User: Suppose a binder has to settle against a loop phenylalanine that has an arginine just two positions further on. What should it put there? The target is an acetyltransferase (GNAT) family protein from Lentzea, and the binder is a 73-residue minibinder.
Target sequence: MIKRIDLSDDAVLDEVFTVQRLGYAVEAEIIGFDRIPGLLESRDDLRATQHEFLGYYDEEGLAGAIAFVRTESELDICRMFVHPRAHRRGIASQLIDAAGPAERTIVSTGTKNEPALRLYRKHGFVEIGTREVAPGVSITELVRENH
Starting binder sequence: QEFFFIRGGYIYDREGKRFRLPPDFDPDSPDALEFLQEVLEKLGFSAPEPYRSSRAYFDILYELYKLLKEAKQ

Backbone model:
């Protein structure tokens, strides 16, 4: 069940913060670099975020979330994380679909994060660039254009 | 847009804050990752505004790492 997340509620904020850190910890291990936004921000930083959040909820609570910023011409996927207990259930795919269409959708992920790259390619994203940001750590940018 | 520059053995941000660049710094060593993070923390890039998108954070990190590699050459 996918619904909008309201971070002004303390219990909701705490749950999102916990799942975000768990999800990005897996990604940090894959890419060999843990100084990433999803692990650096505080609970207060998360509350202050001006992103739209959609959460996937199951019987055990929040299983995954997507956060984005939408303008007239572009959807910027700023966060995507799935609770480790809920991997390989198609949750990330459903969250991408729920974020909806845009003329141009952008997202970035670690170049070594092959599961994320496969997910985005499956959803019509194409890689447009890669850059090294630290020794052995690169970021891949992907774009999806819909008409 | 340049976020940092190097002068006189220091890394400066655009507001004039600075962080000492050790003369033996090696951007290719395993320790370079911790150094990059320390610079970002000391120069104020740990706040959520740089994280409005992963792209913005990694633009800053990319420029810093590139600058350090160029300074070594």
């Amino acid at each position: 069940m996918i619904k909008r997340i309201d971070l002004s509620d303390d219990a909701v904020l705490d749950e999102v913060f916990t799942v975000q850190r768990l999800g990005y910890a897996v990604e940090a291990e894959i890419i060999g670099f843990d100084r990433i936004p999803g692990l650096l921000e505080s609970r207060d930083d998360l509350r202050a975020t001006q992103h739209e959040f959609l959460g996937y909820y199951d019987e055990e609570g929040l299983a995954g979330a997507i956060a984005f910023v939408r303008t007239e011409s572009e959807l910027d996927i700023c966060r995507m994380f799935v609770h480790p207990r809920a991997h390989r259930r198609g949750i990330a795919s459903q969250l991408i679909d729920a974020a909806g269409p845009a003329e141009r959708t952008i997202v970035s992920t670690g170049t070594k994060n092959e599961p994320a790259l496969r997910l985005y390619r499956k959803h019509g994203f194409v890689e447009i660039g890669t850059r090294e940001v630290a020794p052995g750590v690169s970021i891949t940018e992907l774009v999806r254009e819909n008409h | 847009q340049e976020f940092f520059f190097i002068r006189g053995g220091y890394i400066y941000d655009r507001e004039g804050k600075r962080f000492r660049l050790p003369p033996d710094f090696d951007p290719d060593s395993p320790d370079a990752l911790e150094f990059l993070q320390e610079v970002l923390e000391k120069l104020g890039f740990s706040a959520p505004e740089p994280y409005r998108s992963s792209r913005a954070y990694f633009d800053i990190l990319y420029e810093l790492y590139k600058l350090l590699k160029e300074a070594k050459q």

Model: That phenylalanine is the target's F33, and the arginine is R35. In the starting design, binder L33 packs on F33 while Q37 and E41 engage R35, all from helix 1. Helix 2 covers more ground: F58 and Y65 lie against nonpolar residues including P37 and V133, while R55, D59 and K69 pair with the target's D76, R131 and E132. The structures and the outcomes alike are computed by a model that scores predicted interfaces; nothing here is measured.

User: Take E41Q/Y65L first, one mutation on each helix. How does that design do?

Model: It underperforms the starting design in silico by a wide margin, so the start remains the incumbent. There, E41 forms a salt bridge with target R35, and Y65 packs on E132, V133, A134 and P135. The new design has no reliably predicted placement, so its contacts can't be read. Glutamine lacks the charge for a salt bridge and leucine lacks an aromatic ring; either loss may matter, but the pair can't be separated.

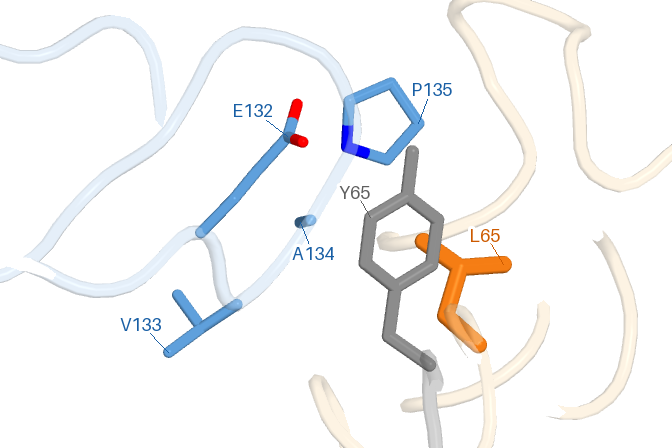
Y65L near target residues E132, V133, A134 and P135, with the old side chain gray, the new one orange and the target blue, the variant laid onto the earlier pose. The close-ups each come from a single predicted structure, whose polar contacts are dashed; a bond that most other predictions lack is treated as absent in the text.

User: What if position 41 keeps its negative charge, as in E41D/F58L?

Model: This design is also predicted to weaken binding greatly, and the incumbent stands. F58, on helix 2, packs on the target's I36, P37, V133 and I139. Leucine is still nonpolar but has no ring, which may suit this surface less well. Aspartate keeps the charge of E41 on a shorter side chain. The model gives no dependable pose, so neither mutation can be singled out.

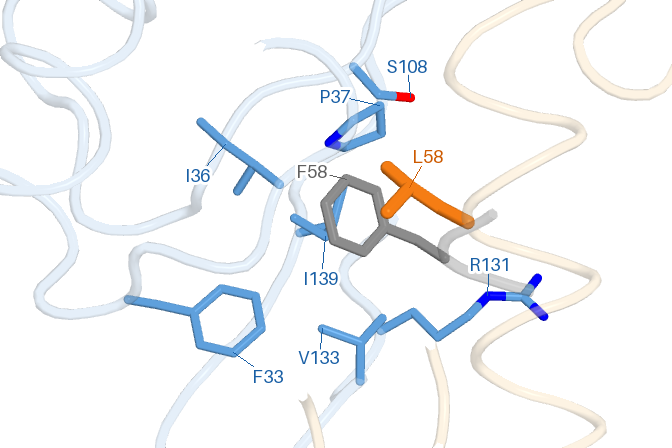
F58L beside target residues including I36, P37, V133 and I139.

User: Now L36I/Y51K, with one change in helix 1 and one in the loop before helix 2?

Model: Predicted binding is essentially unchanged, and the incumbent is kept. I36 makes only marginal contact with target A134, where L36 packed on it. Y51 leaves P37 and L40, and K51 packs on the target's Q50 instead. Binder S54 gains a hydrogen bond to the backbone of C78, while F58 loses V133. These gains and losses may roughly cancel.

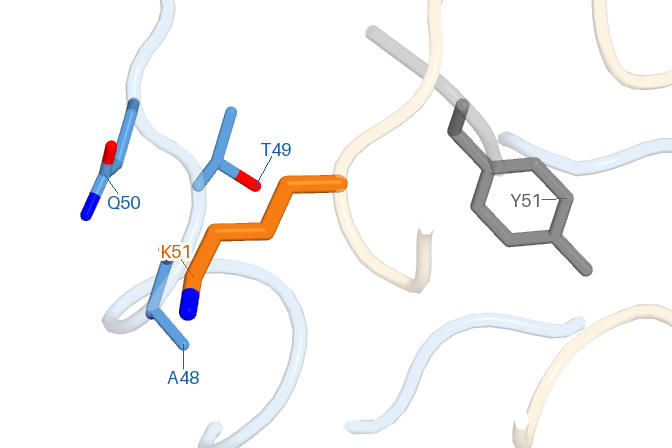
Y51K near target residues A48, T49 and Q50, with the old binder laid onto the new pose.

User: How about S53R/R55Q, around the start of helix 2?

Model: It falls far below the incumbent in silico, so neither mutation is carried forward. R55 makes a salt bridge with target D76 and packs on I106; S53 has only slight contact with C78. Glutamine is polar but uncharged, so it can't replace the salt bridge, a plausible part of the loss. S53R changes at the same time, and the predicted placement is too uncertain to show what either new side chain does.

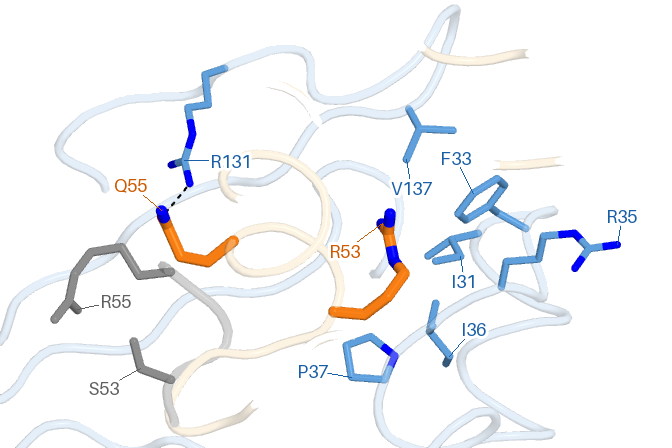
S53R and R55Q near target residues including F33, R35, P37 and R131.

User: And R52Y/R55V?

Model: Again binding is predicted to weaken greatly, leaving the incumbent in place. Valine at 55 has neither the charge nor the length of arginine, so the link to target D76 is probably lost. R52 is a different case: its listed contact is a hydrogen bond from its own backbone to the target's H51, so the side chain isn't what makes it. Without a confident pose, R52Y's share stays unknown.

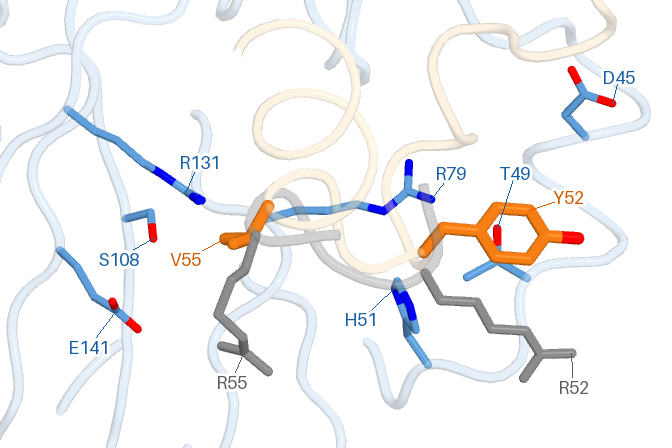
R52Y and R55V near target residues including D45, H51, R131 and E141, with the variant laid onto the earlier pose.

User: Try R20E/F58Y, then. What happens with a tyrosine at 58?

Model: This design outperforms the incumbent in silico and replaces it, so both mutations are carried forward. Y58 still packs on target P37, V133 and I139, though the contact with I36 is no longer listed. Tyrosine keeps the aromatic ring and adds a polar hydroxyl, a combination that may suit this site. Position 20 has no steady target contact before or after, so the contacts can't tell us whether its charge reversal helps.

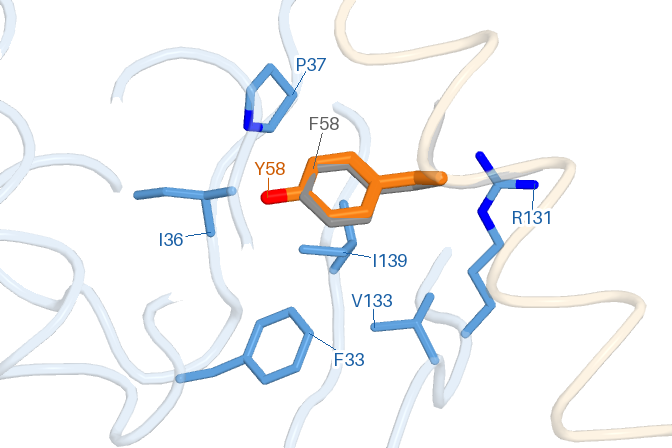
F58Y against target residues including I36, P37, V133 and I139.

User: From that new incumbent, what does R55Y/Y65L do?

Model: It is predicted to weaken binding, so the incumbent stays. There, R55 bridges to both D76 and E141 on the target. Y55 instead hydrogen-bonds to E27 and packs on residues including I36, P37 and I139, while L65 finds no steady contact. The whole binder shifts, and L33 exchanges target F33 for V133. New contacts at 55 apparently don't make up for the lost charge pairing and the lost tyrosine at 65, though the two effects can't be divided.

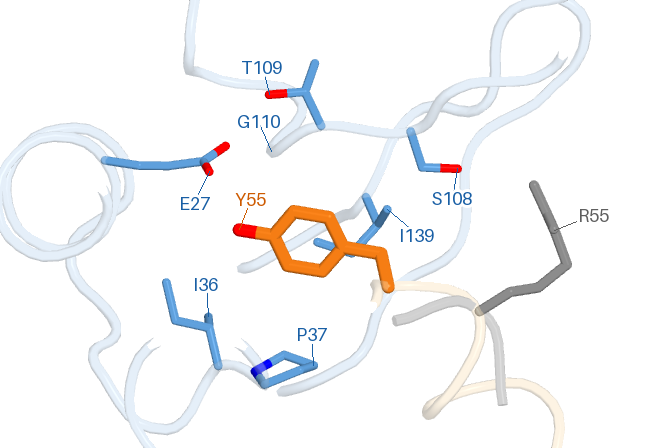
R55Y near target residues including E27, P37, S108 and I139.

User: Does R55Y do any differently when it comes with Y62M?

Model: This design underperforms the incumbent by a large margin in silico, and it is dropped. Y62 packs on target R131, a contact methionine could make only without an aromatic ring. Tyrosine at 55 again gives up arginine's positive charge near D76 and E141, which may contribute. The predicted pose isn't trustworthy enough to show where either new side chain goes.

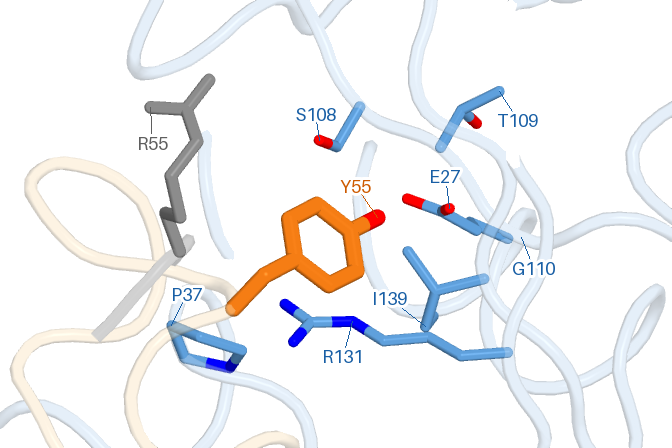
R55Y near target residues including E27, P37, R131 and I139, with the variant laid onto the earlier pose.

User: What about a positive charge at 65, in E49K/Y65R?

Model: Predicted binding is much weaker, and the incumbent is unchanged. Yet R65 packs on target E132, V133 and A134 and forms a salt bridge with E132. The cost is visible nearby: K69 loses its own salt bridge with E132, and the packing on P135 is gone. Arginine may simply be taking over K69's partner while giving up the aromatic ring. E49K has no steady contact, so its effect is unclear.

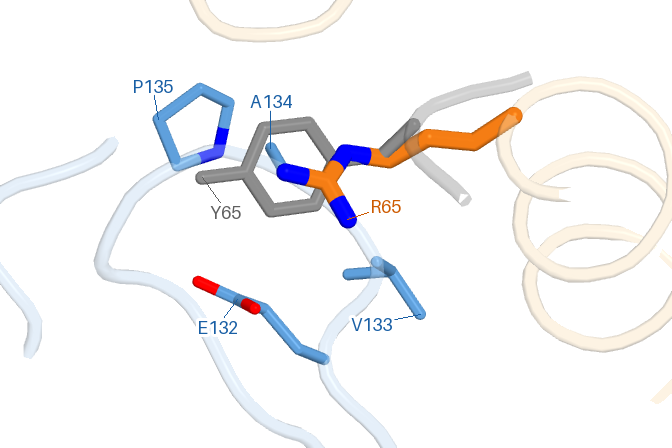
Y65R beside target residues E132, V133, A134 and P135.

User: And Y58D/Y62S, which removes two rings from helix 2?

Model: It falls far short of the incumbent in silico, so both tyrosines stay. Y58 packs on target P37, V133 and I139, where a charged aspartate is likely a poor match for nonpolar neighbors. Y62 packs on R131, and serine is too small to replace much of that contact. The model offers no firm pose, and the two losses can't be weighed separately.

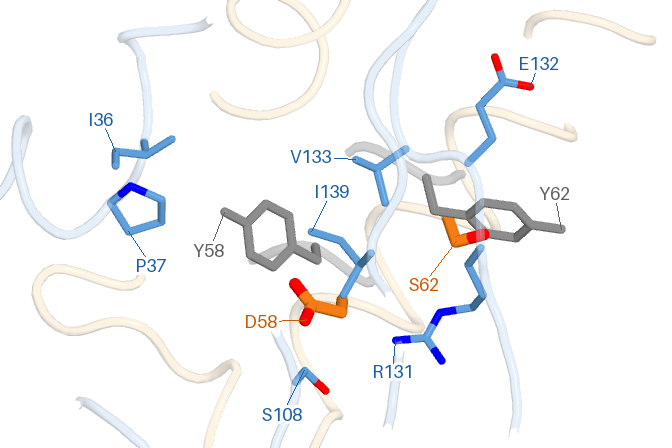
Y58D and Y62S near target residues including P37, R131, V133 and I139.

User: Next, D59W/L61Y. Can larger aromatic residues work there?

Model: Not in this pairing: the design is predicted to weaken binding greatly, and the incumbent holds. D59 forms a salt bridge with target R131, and tryptophan has no negative charge to maintain it. L61 packs on F33 and V133, where the bulkier tyrosine may not fit as well. With no confident placement, the blame can't be assigned to one or the other.

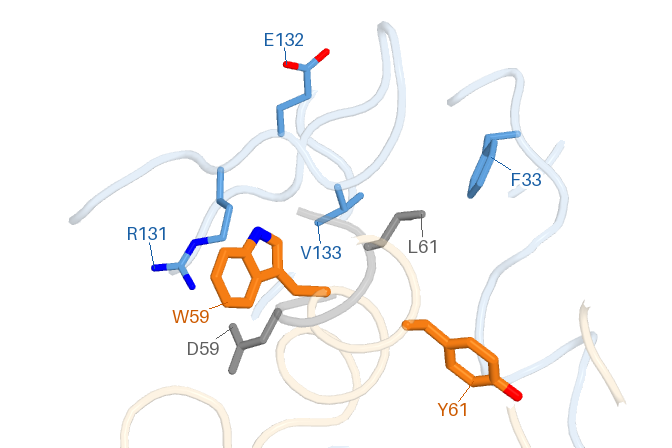
D59W and L61Y near target residues F33, R131, E132 and V133.

User: How does E49A/Y62R compare?

Model: It underperforms the incumbent in silico, so it isn't adopted. R62 still packs on target R131 and adds V133, but it places one positive charge close to another, a likely source of repulsion. K69 also loses its salt bridge with E132, despite new contacts from L33 to V137 and from Q37 to F33. A49, like E49, has no steady contact with the target.

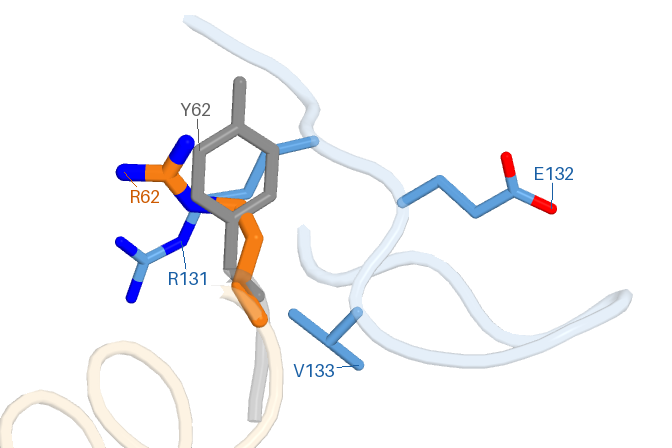
Y62R beside target residues R131, E132 and V133.

User: Then L33I/A47P, with a small change in helix 1 and a proline in the loop?

Model: This one is predicted to strengthen binding and becomes the incumbent, carrying both mutations. Binder I33 still packs on target F33 and now also reaches P135. Isoleucine is as nonpolar as leucine but differently shaped, which may suit the two neighbors together. Y57 stops packing on R35. Position 47 has no steady contact in either design, so any benefit from the proline isn't visible at the interface.

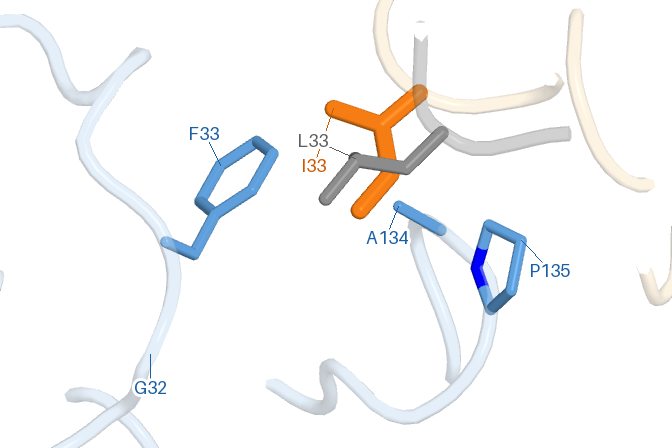
L33I near target residues G32, F33, A134 and P135.

User: With those in place, what does L36Y/S54V do?

Model: It is predicted to weaken binding, even though Y36 makes more contacts, so the incumbent remains. L36 packs only on target A134; Y36 packs on F33, V133, A134 and P135 and hydrogen-bonds to the backbone of V133. Meanwhile V54 keeps P37 but can't make S54's side-chain hydrogen bond to the backbone of C78, and R55 loses I106. Those losses may outweigh the gains, though the paired changes leave that uncertain.

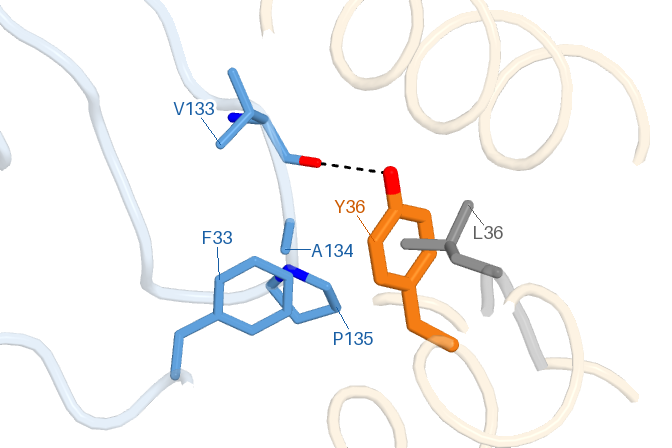
L36Y near target residues F33, V133, A134 and P135.

User: What about E2N/Q37M?

Model: The design outperforms the incumbent in silico and takes its place, with both mutations carried forward. M37 still packs on target R35, as Q37 did. Its long nonpolar side chain may suit that packing better than glutamine's polar end. Elsewhere, P47 now packs on L40, while S54 loses its packing on P37. Position 2 has no steady contact in either design, so its contribution is unknown.

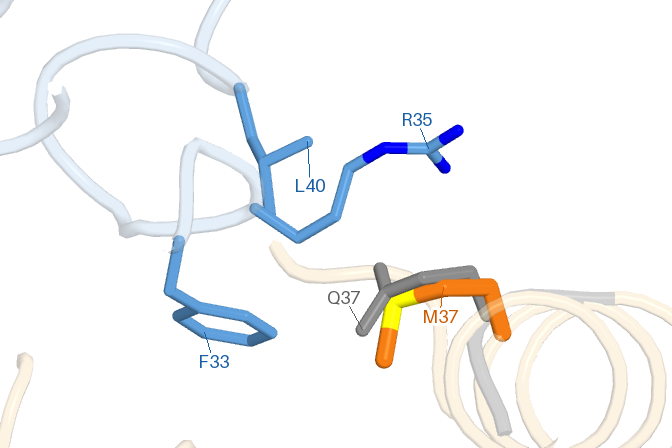
Q37M near target residues F33, R35 and L40.

User: Now R7D/S54A, which returns to position 54?

Model: It is predicted to weaken binding greatly, leaving the incumbent as it was. Oddly, A54 packs on target P37, whereas S54 makes only slight contact with P37 and C78. Alanine lacks serine's hydroxyl, but that alone is thin support for so large a drop. R7D reverses a charge away from any steady target contact, so the contacts don't explain the result.

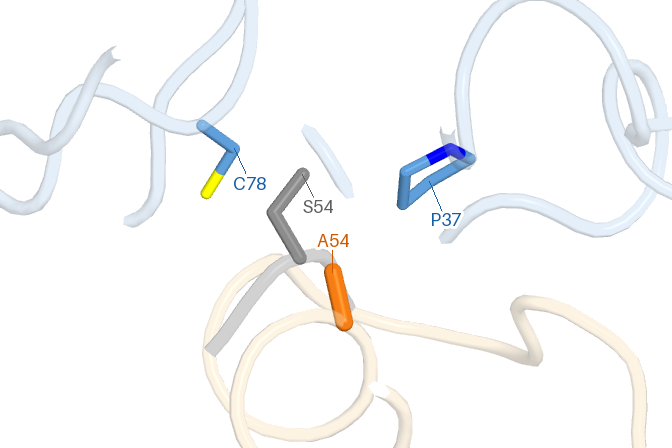
S54A near target residues P37 and C78.

User: D28E/F45L looks gentle. Is it?

Model: No: it falls far below the incumbent in silico, and both changes are rejected. D28 only grazes target P135, E28 makes no steady contact, and position 45 has none before or after. Still, the binder shifts: A32 loses P135, and I33 loses both F33 and P135. New hydrogen bonds from N2 to R131 and from Y65 to E132 don't compensate. Why such mild mutations move the pose isn't clear from the contacts.

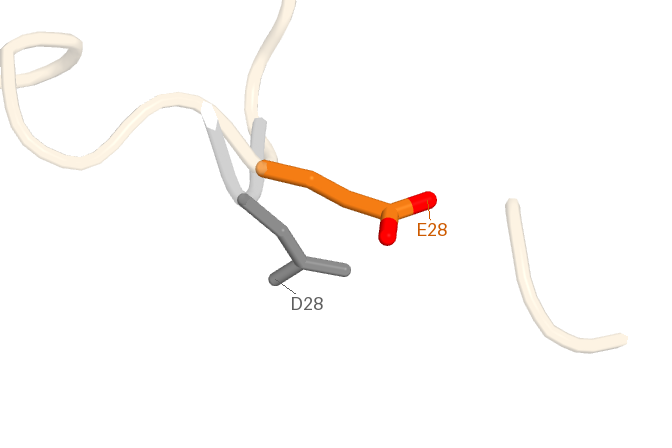
D28E, with the old binder laid onto the new pose and no target residue close enough to be drawn.

User: And L61T/Y65L?

Model: This design is predicted to bind far more weakly than the incumbent, which therefore stands. L61 packs on target V133, and threonine is smaller and more polar. Y65 packs on E132, V133, A134 and P135, and leucine again removes the ring. Both changes plausibly reduce the nonpolar contact, but no confident pose is available to apportion the loss.

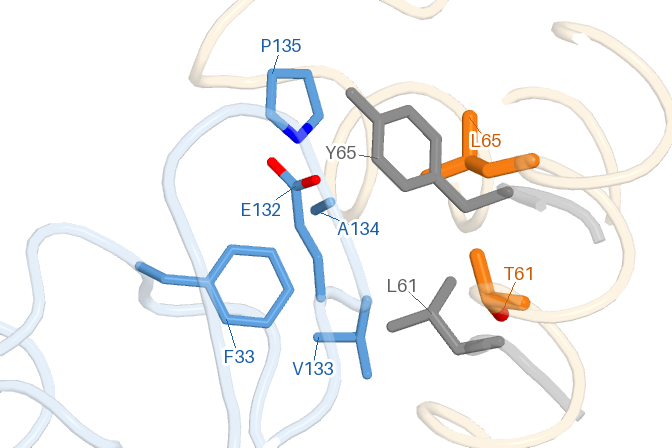
L61T and Y65L near target residues including F33, V133, A134 and P135, with the variant laid onto the earlier pose.

User: So which design comes out best overall?

Model: The one that introduced E2N/Q37M, which also carries R20E/F58Y and L33I/A47P. It outperforms the starting design in silico by a large margin, with a confidently predicted interface, although whether it really binds is unknown.
Final binder sequence: QNFFFIRGGYIYDREGKRFELPPDFDPDSPDAIEFLMEVLEKLGFSPPEPYRSSRAYYDILYELYKLLKEAKQ

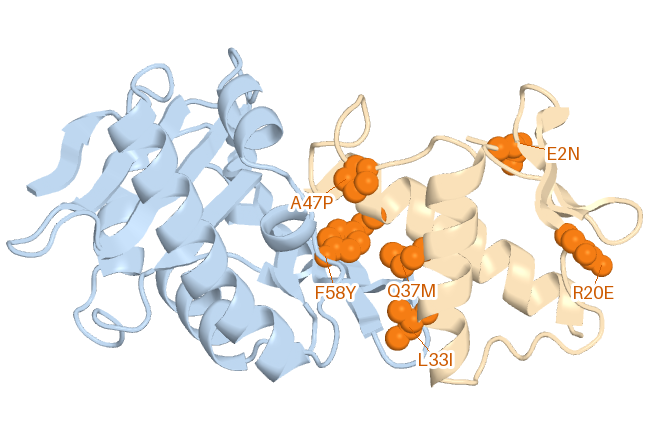
The whole final complex, with the target pale blue, the binder pale orange and the side chains changed from the start shown as orange spheres.

User: What, then, does this target want from a binder?

Model: The predictions favor a helix 2 that mixes aromatic, nonpolar and charged side chains. At 58, keep an aromatic ring against target P37, V133 and I139: tyrosine appears in a winning pair, while leucine and aspartate appear in losing ones. At 65, tyrosine covers E132 through P135; leucine and arginine both accompany weaker designs. Keep tyrosine at 62 beside R131 too, and be wary of a positive charge there.

Charge should match across the interface. R55 faces D76 and E141, and every replacement tried, glutamine, valine or tyrosine, comes with weaker predicted binding. D59 answers R131, and K69 answers E132, though K69 itself was never changed. A nearby arginine can take K69's partner or coincide with its loss.

Nonpolar residues suit 33, 36 and 61. Isoleucine at 33 reaches F33 and P135, leucine or isoleucine seems acceptable at 36, and leucine at 61 is safer than tyrosine or threonine. Methionine at 37 can pack on R35. Serine at 54 is worth keeping, though the reason is less certain.

Avoid trading these matched contacts for a longer list of new ones: Y36, Y55 and R65 all gain contacts in designs that score worse. Treat quiet positions with care as well, since D28E/F45L shifts the whole pose. Because every design changes two residues at once, these are preferences supported by the predictions, not isolated effects.